Designing a minibinder for a Bacillales kinase

The starting design is a 65-residue minibinder that lays two helices and a short tail against its target, a kinase from Bacillales, or possibly one domain of it. All structures here are computed, so read every effect on binding as a prediction, not a measurement.

Target sequence: MVDQLKVNGIVYARYKTGEYIARIIELDDSQAVVEILAVVTHPTQGDLHHPHDVNVPLFHQRKALSFHEKARVRLHSCKPFDKDTIPDFKGSLKSALEKIYSKLEKSDDAWSRESIKQLRDLENDYFKKPY

Starting binder: QDIVFRFDEFANQVMHFLESFLKRVQQSPGISEEEKREAKMQYNLVEKFFERVKDKLRKIFYPNQ

Structure prediction before any mutation:
């Protein structure tokens, strides 16, 4: 039985290619505004649909949403959170990075190697000491 | 924080509109493959620009990330 979504409820929410644990801040018939509490799945890297185009391709670096960042998501992209505890944000981000690294390391192609390069750059940015 | 959210909403609306335009270009038989690639490249540049601006706003309003 699926619990109804409600304001202040905790959900798994997909936003673009990432998945998060979040709190519902606002809710209407079709959408929710959520506040990010943890990362489940880090966004995929790279752009676009021209992996073999030597002269044109942009390889997008795509950051995970930040702690307490708000996002609008479709209600279909939300599921009630049903675990005992919400992971610490920074710990969850590290775990999400390890998961996507593990997935990418199974492939030996240019796209996967560039994705890992972008993720390592992001990792350095995420975990720099505050000054 | 509201600024980052409002910017993201605006950027997503713009990208959604541009995606519709890009689809029309991609499906057009009168447009060359080179022109289709150029349209996709411009779409990608706009997306990257919005992500860069959003990142700068995050650093101002979510500084402990």

On the binder's first helix, Phe5 rests against target strand residues Val33 and Lys70 to Arg72, while Asp8 and Asn12 hydrogen-bond to target Tyr15. The second helix follows the target loops bearing His50, Leu58 and His60, and its Lys54 and Arg58 form salt bridges with target Glu69. In the tail, Tyr62 lies against target His68 and Glu69.

This design is the current lead until a candidate improves on it. Substitutions are always in the binder.

Q: Is a candidate with asparagine in place of Glu9, leucine in place of Met41 and serine in place of Asn44 worth pursuing?

A: Not for binding, which is predicted to be about unchanged. On the first helix, Asn9 gives up the salt bridge to target Arg72. On the second, Leu41 meets target Pro57 instead of Leu58, and Ser44 preserves the backbone hydrogen bond to target His60. The salt bridge seems dispensable, though new hydrogen bonds elsewhere may compensate.

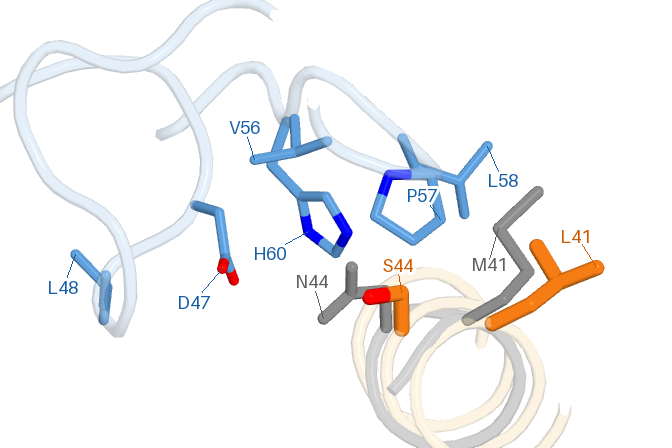
Ser44 and Leu41 near target Pro57, Leu58 and His60, with old side chains gray, new ones orange and target residues blue. The close-ups each come from a single predicted structure, whose polar contacts are dashed; a bond that most other predictions lack is treated as absent in the text.

Q: What verdict would you give tyrosine in place of Glu9, with arginine in place of both Glu47 and Glu51?

A: Strongly unfavourable; predicted binding falls sharply. No reliable pose emerges, so any explanation is tentative. Glu47, on the second helix, pairs with target Arg62 in the current lead, and arginines here plausibly bring repulsion to a positively charged patch.

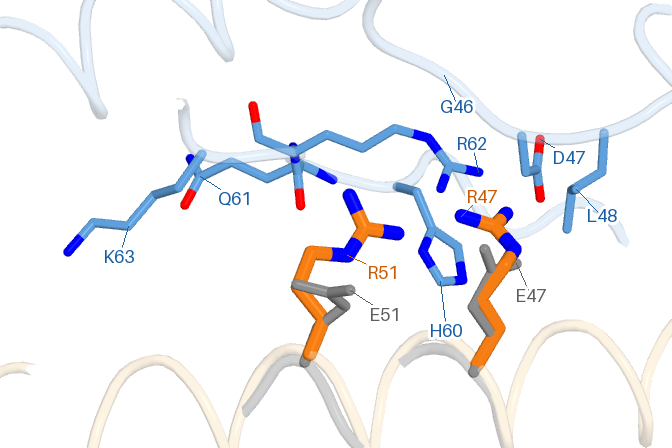
Arg47 and Arg51, overlaid on the earlier pose, near target His60, Arg62 and Lys63.

Q: How would histidine in place of both Leu45 and Lys54, with arginine in place of Lys59, change engagement with the target?

A: Predicted engagement stays about level. These second-helix positions all keep their partners. His45 still touches target Leu58, His54 hydrogen-bonds to target Glu69 where lysine forms a salt bridge, and Arg59 retains the charge pair with target Asp125.

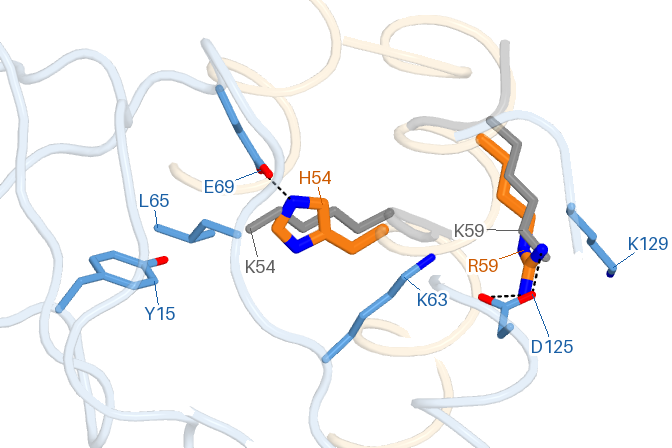
Arg59 and His54 with target Lys63, Glu69 and Asp125.

Q: With histidine in place of Gln1, asparagine in place of Glu9 and serine in place of Asn44, would the binder lose grip?

A: No, its modelled grip is much the same. The terminal residue makes no lasting contact either way, and Asn9 again lets go of target Arg72. Ser44 stays against target Leu58 without the hydrogen bond to His60, suggesting that this bond matters little.

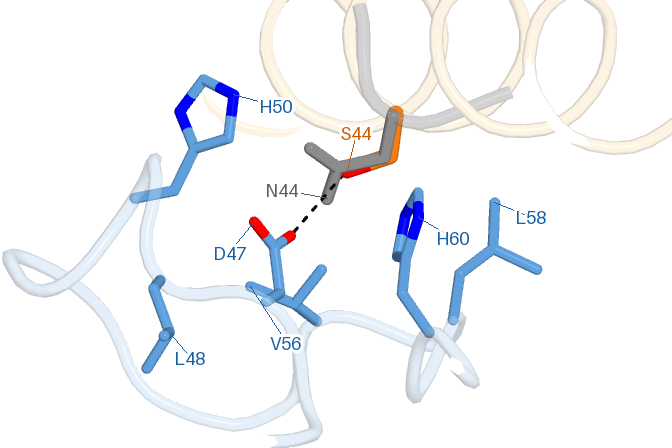
Ser44 beside target Leu58 and His60.

Q: If I introduce valine in place of Asn44, arginine in place of Lys54 and alanine in place of Tyr62, does binding go down?

A: Yes, it is predicted to drop steeply. Val44 loses the backbone hydrogen bond but nestles against target Leu58 and His60, and Arg54 keeps the salt bridge to target Glu69. Ala62 no longer reaches target His68 or Glu69. The tail's missing ring is the likeliest cause, although it is not tested alone.

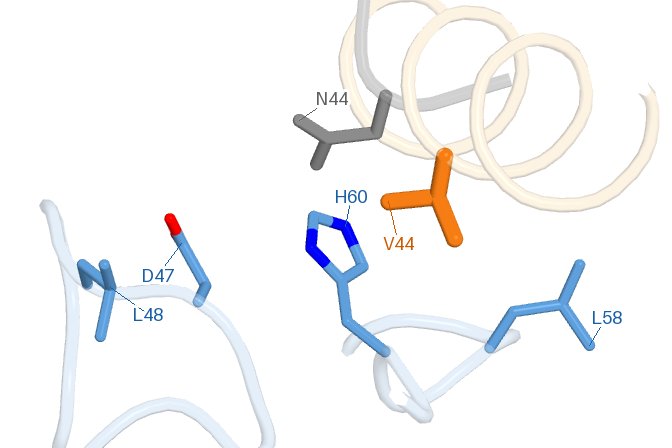
Val44 beside target Leu58 and His60.

Q: Would tyrosine in place of both Glu19 and Lys40, with serine in place of Asn44, hurt the binder's grip?

A: No, it is predicted to improve it, and this candidate becomes the current lead with all three substitutions. On the first helix, Tyr19 reaches target His49, where glutamate has no steady partner. On the second, Lys40 touches only target His50, whereas Tyr40 lies against Asp47, His50 and Pro57 and hydrogen-bonds to Asp47 and His50. Ser44 remains on target Leu58.

Tyrosine offers a broad ring and a hydroxyl, both suited to a polar loop rich in histidine. Since Ser44 also appears in candidates that change little, the tyrosines probably supply the gain.

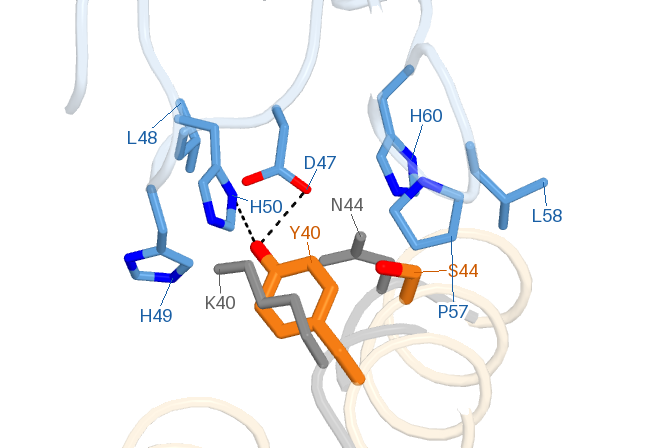
Tyr40 and Ser44 with target Asp47, His50, Pro57 and Leu58.

Q: Is a candidate with phenylalanine in place of Asn12, tryptophan in place of Tyr43 and alanine in place of Ser44 worth pursuing?

A: No, it is predicted to bind far worse. Phe12 cannot make asparagine's hydrogen bonds to target Tyr15 and Lys16. On the second helix, Trp43 still touches target His49 but loses tyrosine's hydrogen bond to it, and Ala44 only grazes target Leu58 and His60. Tyr40 also loses its bond to target His50. Together, these losses suggest that greasier side chains cannot replace well-placed polar groups here.

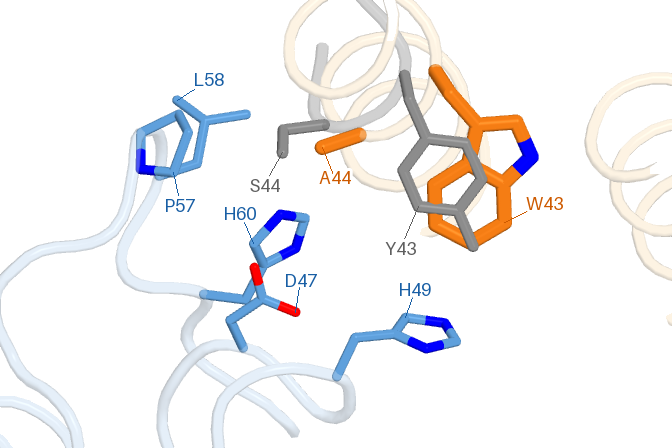
Ala44 and Trp43 with target His49, Leu58 and His60.

Q: What verdict would you give tyrosine in place of Asp8, glutamate in place of Tyr19 and histidine in place of Arg58?

A: Unfavourable; expected binding goes down. Tyr8 trades a hydrogen bond to target Tyr15 for packing against it and a bond to Lys16. Glu19 scarcely reaches target His49. The shorter His58 leaves target Glu69 for Ser66, and Tyr62 slips off target His68 and Glu69. Either weakened patch could be responsible.

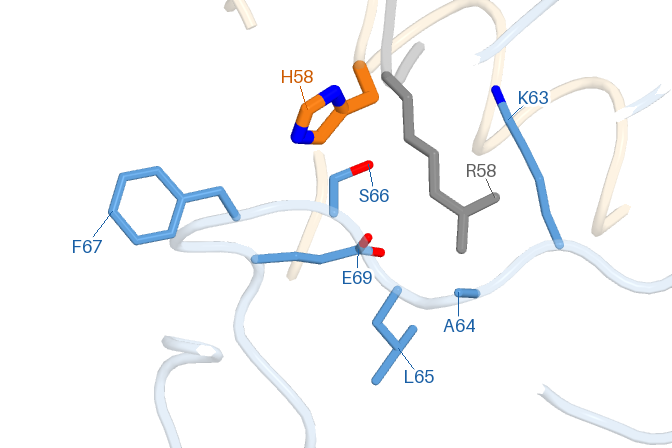
His58 near target Ser66 and Glu69.

Q: How would asparagine in place of Glu9, glutamate in place of Phe17 and leucine in place of Met41 change engagement?

A: The prediction leaves it essentially unchanged. Losing the salt bridge to target Arg72 is again tolerated. Position 17, on the first helix, makes no steady target contact before or after, and leucine covers target Pro57 as methionine does in the current lead.

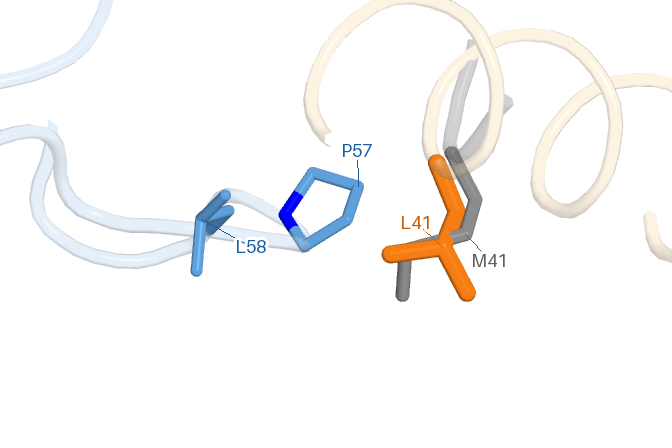
Leu41 beside target Pro57 and Leu58.

Q: With alanine in place of Glu9, asparagine in place of Arg58 and serine in place of Tyr62, would the binder lose grip?

A: Yes, its modelled grip loosens. Ala9 hardly touches target Arg72, Asn58 loses the salt bridge to target Glu69, and Ser62 abandons target Ser66, His68 and Glu69. Lys59 also parts from target Asp125. Because other candidates manage without Glu9, the shortened side chains at 58 and 62 are the stronger suspects.

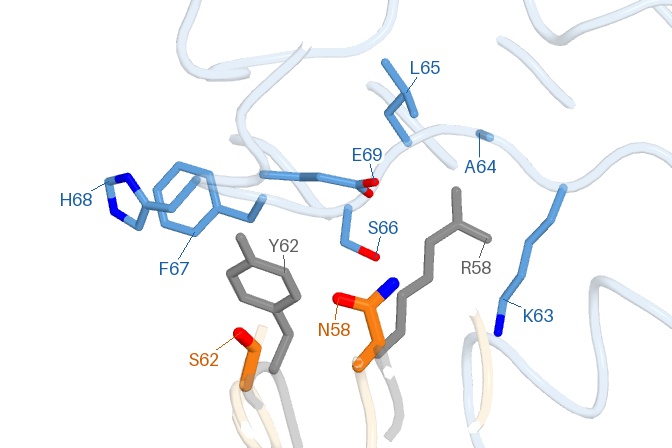
Ser62 and Asn58 near target Ser66, His68 and Glu69.

Q: If I introduce valine in place of Phe5, asparagine in place of Asp55 and glutamate in place of Tyr62, does binding go down?

A: Yes, predicted binding drops. The smaller Val5 holds target Val33 and Lys70 but misses Ala71 and Arg72. On the second helix, the uncharged Asn55 loses aspartate's salt bridge to target Lys63, and Glu62 finds no stable partner. Removing aromatic rings at both ends of the binder probably costs useful packing.

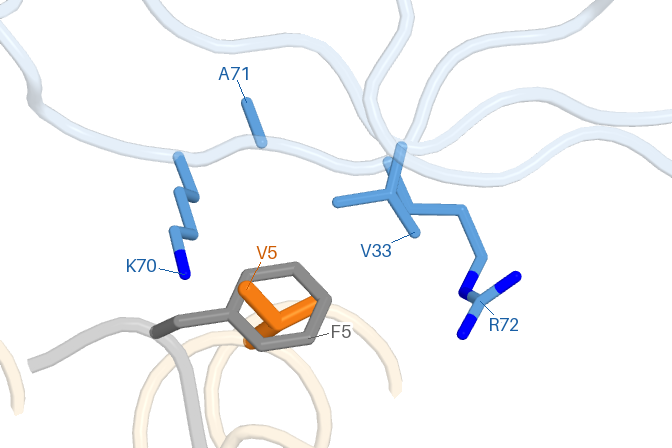
Val5 with target Val33, Lys70, Ala71 and Arg72.

Q: Would asparagine in place of Asp8, alanine in place of Tyr19 and threonine in place of Ser44 hurt the grip?

A: Yes, binding is expected to weaken. Asn8 keeps the hydrogen bond to target Tyr15, and Thr44 adds hydrogen bonding to target His60 while staying on Leu58. Ala19, however, loses target His49, which supports the inference that the ring at 19 is useful.

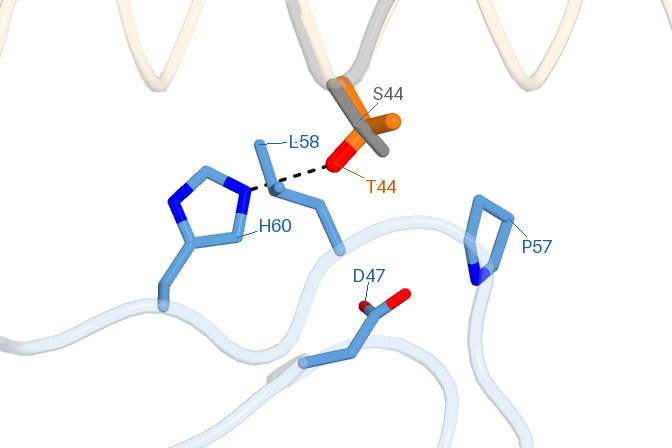
Thr44 beside target Leu58 and His60.

Q: Is a candidate with asparagine in place of Glu9, arginine in place of Gln13 and phenylalanine in place of Met41 worth pursuing?

A: Not for binding; the prediction hardly moves. Asn9 again forgoes the pairing with target Arg72, and position 13, on the first helix, has no steady partner either way. Phe41 touches target Leu58 as well as Pro57, but the extra bulk brings no evident benefit.

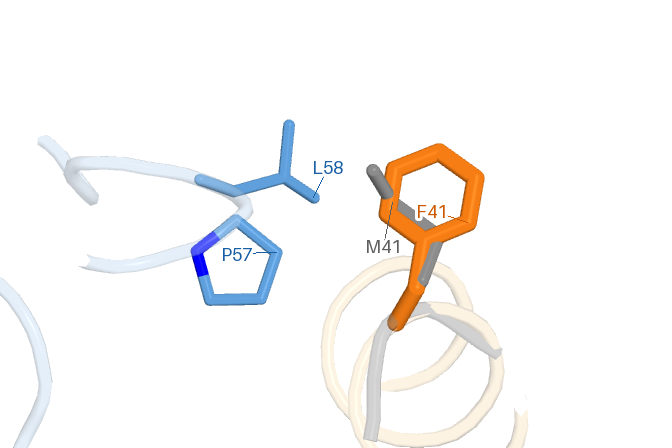
Phe41 beside target Pro57 and Leu58.

Q: What verdict would you give tyrosine in place of Phe5, threonine in place of Asp8 and phenylalanine in place of Glu9?

A: Neutral; computed binding is about flat. Tyr5 keeps a ring on target Val33, Lys70 and Ala71 and hydrogen-bonds to Arg72. Phe9 lies against that arginine without a salt bridge. These contacts may offset the loss of Asp8's bond to target Tyr15 and Lys54's pairing with target Glu69.

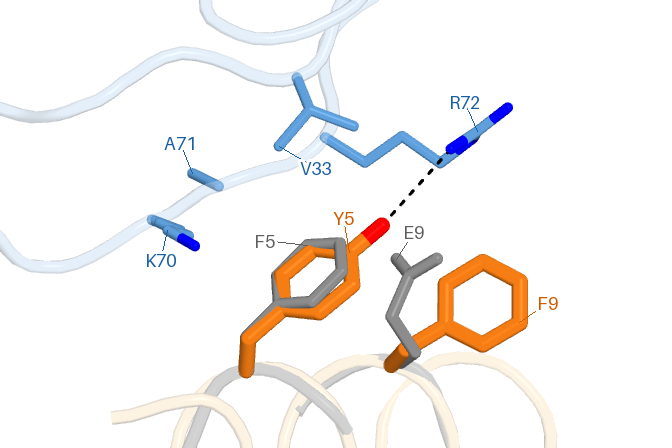
Tyr5 and Phe9 with target Val33, Lys70, Ala71 and Arg72.

Q: How would tyrosine in place of Val4, isoleucine in place of Asp8 and leucine in place of Lys54 change engagement?

A: It is predicted to weaken greatly, and the model finds no dependable pose. In the current lead, first-helix Val4 touches target Glu69, Lys54 pairs with it, and Asp8 bonds to target Tyr15. Crowding that glutamate while stripping away polar partners could explain the result, but there are no modelled contacts to confirm it.

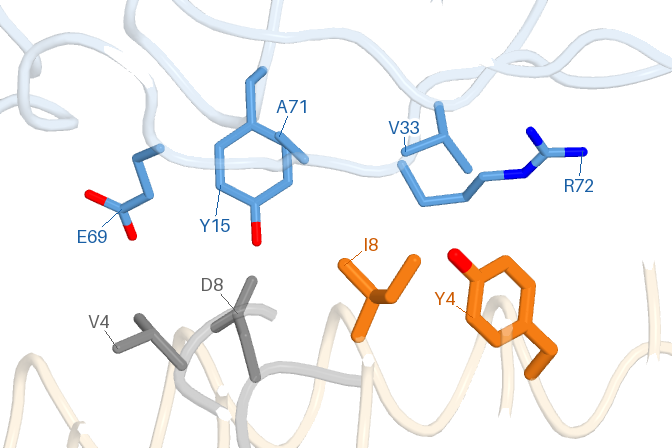
Ile8 and Tyr4 with target Tyr15 and Glu69.

Q: With arginine in place of Gln13, isoleucine in place of Glu51 and threonine in place of Val53, would the binder lose grip?

A: No, its predicted grip tightens, and this candidate becomes the current lead. On the second helix, Glu51 only brushes target Arg62, whereas Ile51 settles against target His60. Arg58 gains packing on target Glu69, though Asp55 loses its salt bridge to target Lys63. Positions 13 and 53 make no steady target contact before or after, so nonpolar contact with the histidine ring is the likeliest benefit, although Ile51 is not tested alone.

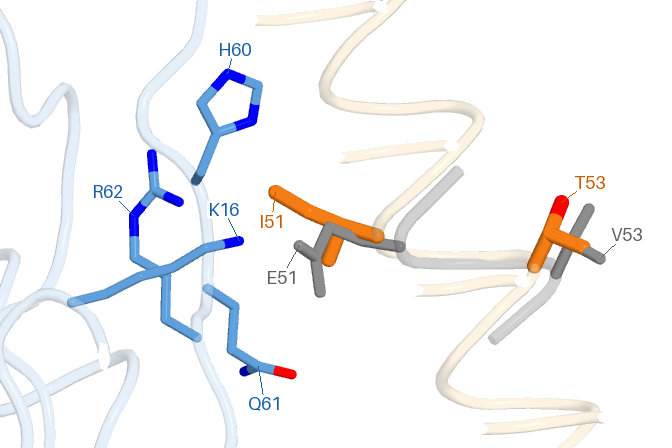
Ile51 and Thr53 with target His60 and Arg62.

That candidate is the best overall, with a confidently modelled interface and far better predicted binding than the start. It carries Arg13, Tyr19, Tyr40, Ser44, Ile51 and Thr53.

Final binder: QDIVFRFDEFANRVMHFLYSFLKRVQQSPGISEEEKREAYMQYSLVEKFFIRTKDKLRKIFYPNQ

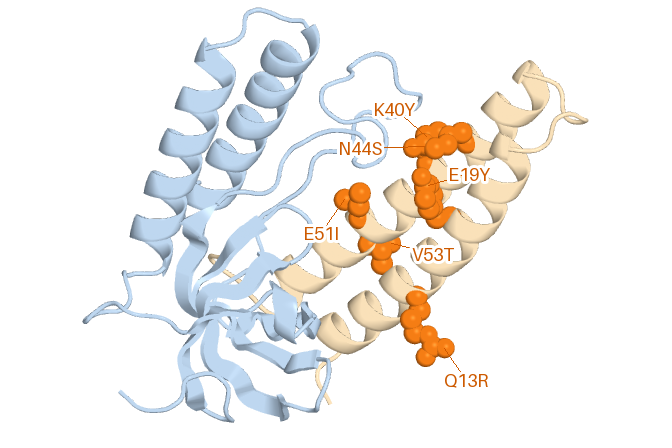
The final complex, with the target pale blue, the binder pale orange and side chains that differ from the start as orange spheres.

What does this target want from a binder? Substitutions come in groups, so each preference is an inference. The predictions favour tyrosines at binder positions 19, 40 and 43 around the target loop from Asp47 to His50, an aromatic ring at 5 against target Val33 and Lys70, and Tyr62 against target His68 and Glu69. They also favour a nonpolar side chain such as isoleucine at 51 beside target His60, with serine or asparagine at 44. Polar partners appear useful too: Asn12 for target Tyr15 and Lys16, Glu47 for target Arg62, and Arg58 plus a hydrogen-bond donor at 54 for target Glu69.

Positions 9 and 41 accept several side chains. The predictions argue against removing the rings at 19 and 62, shortening Arg58, putting arginines together at 47 and 51, or making the polar contacts around target Tyr15 and Glu69 hydrophobic.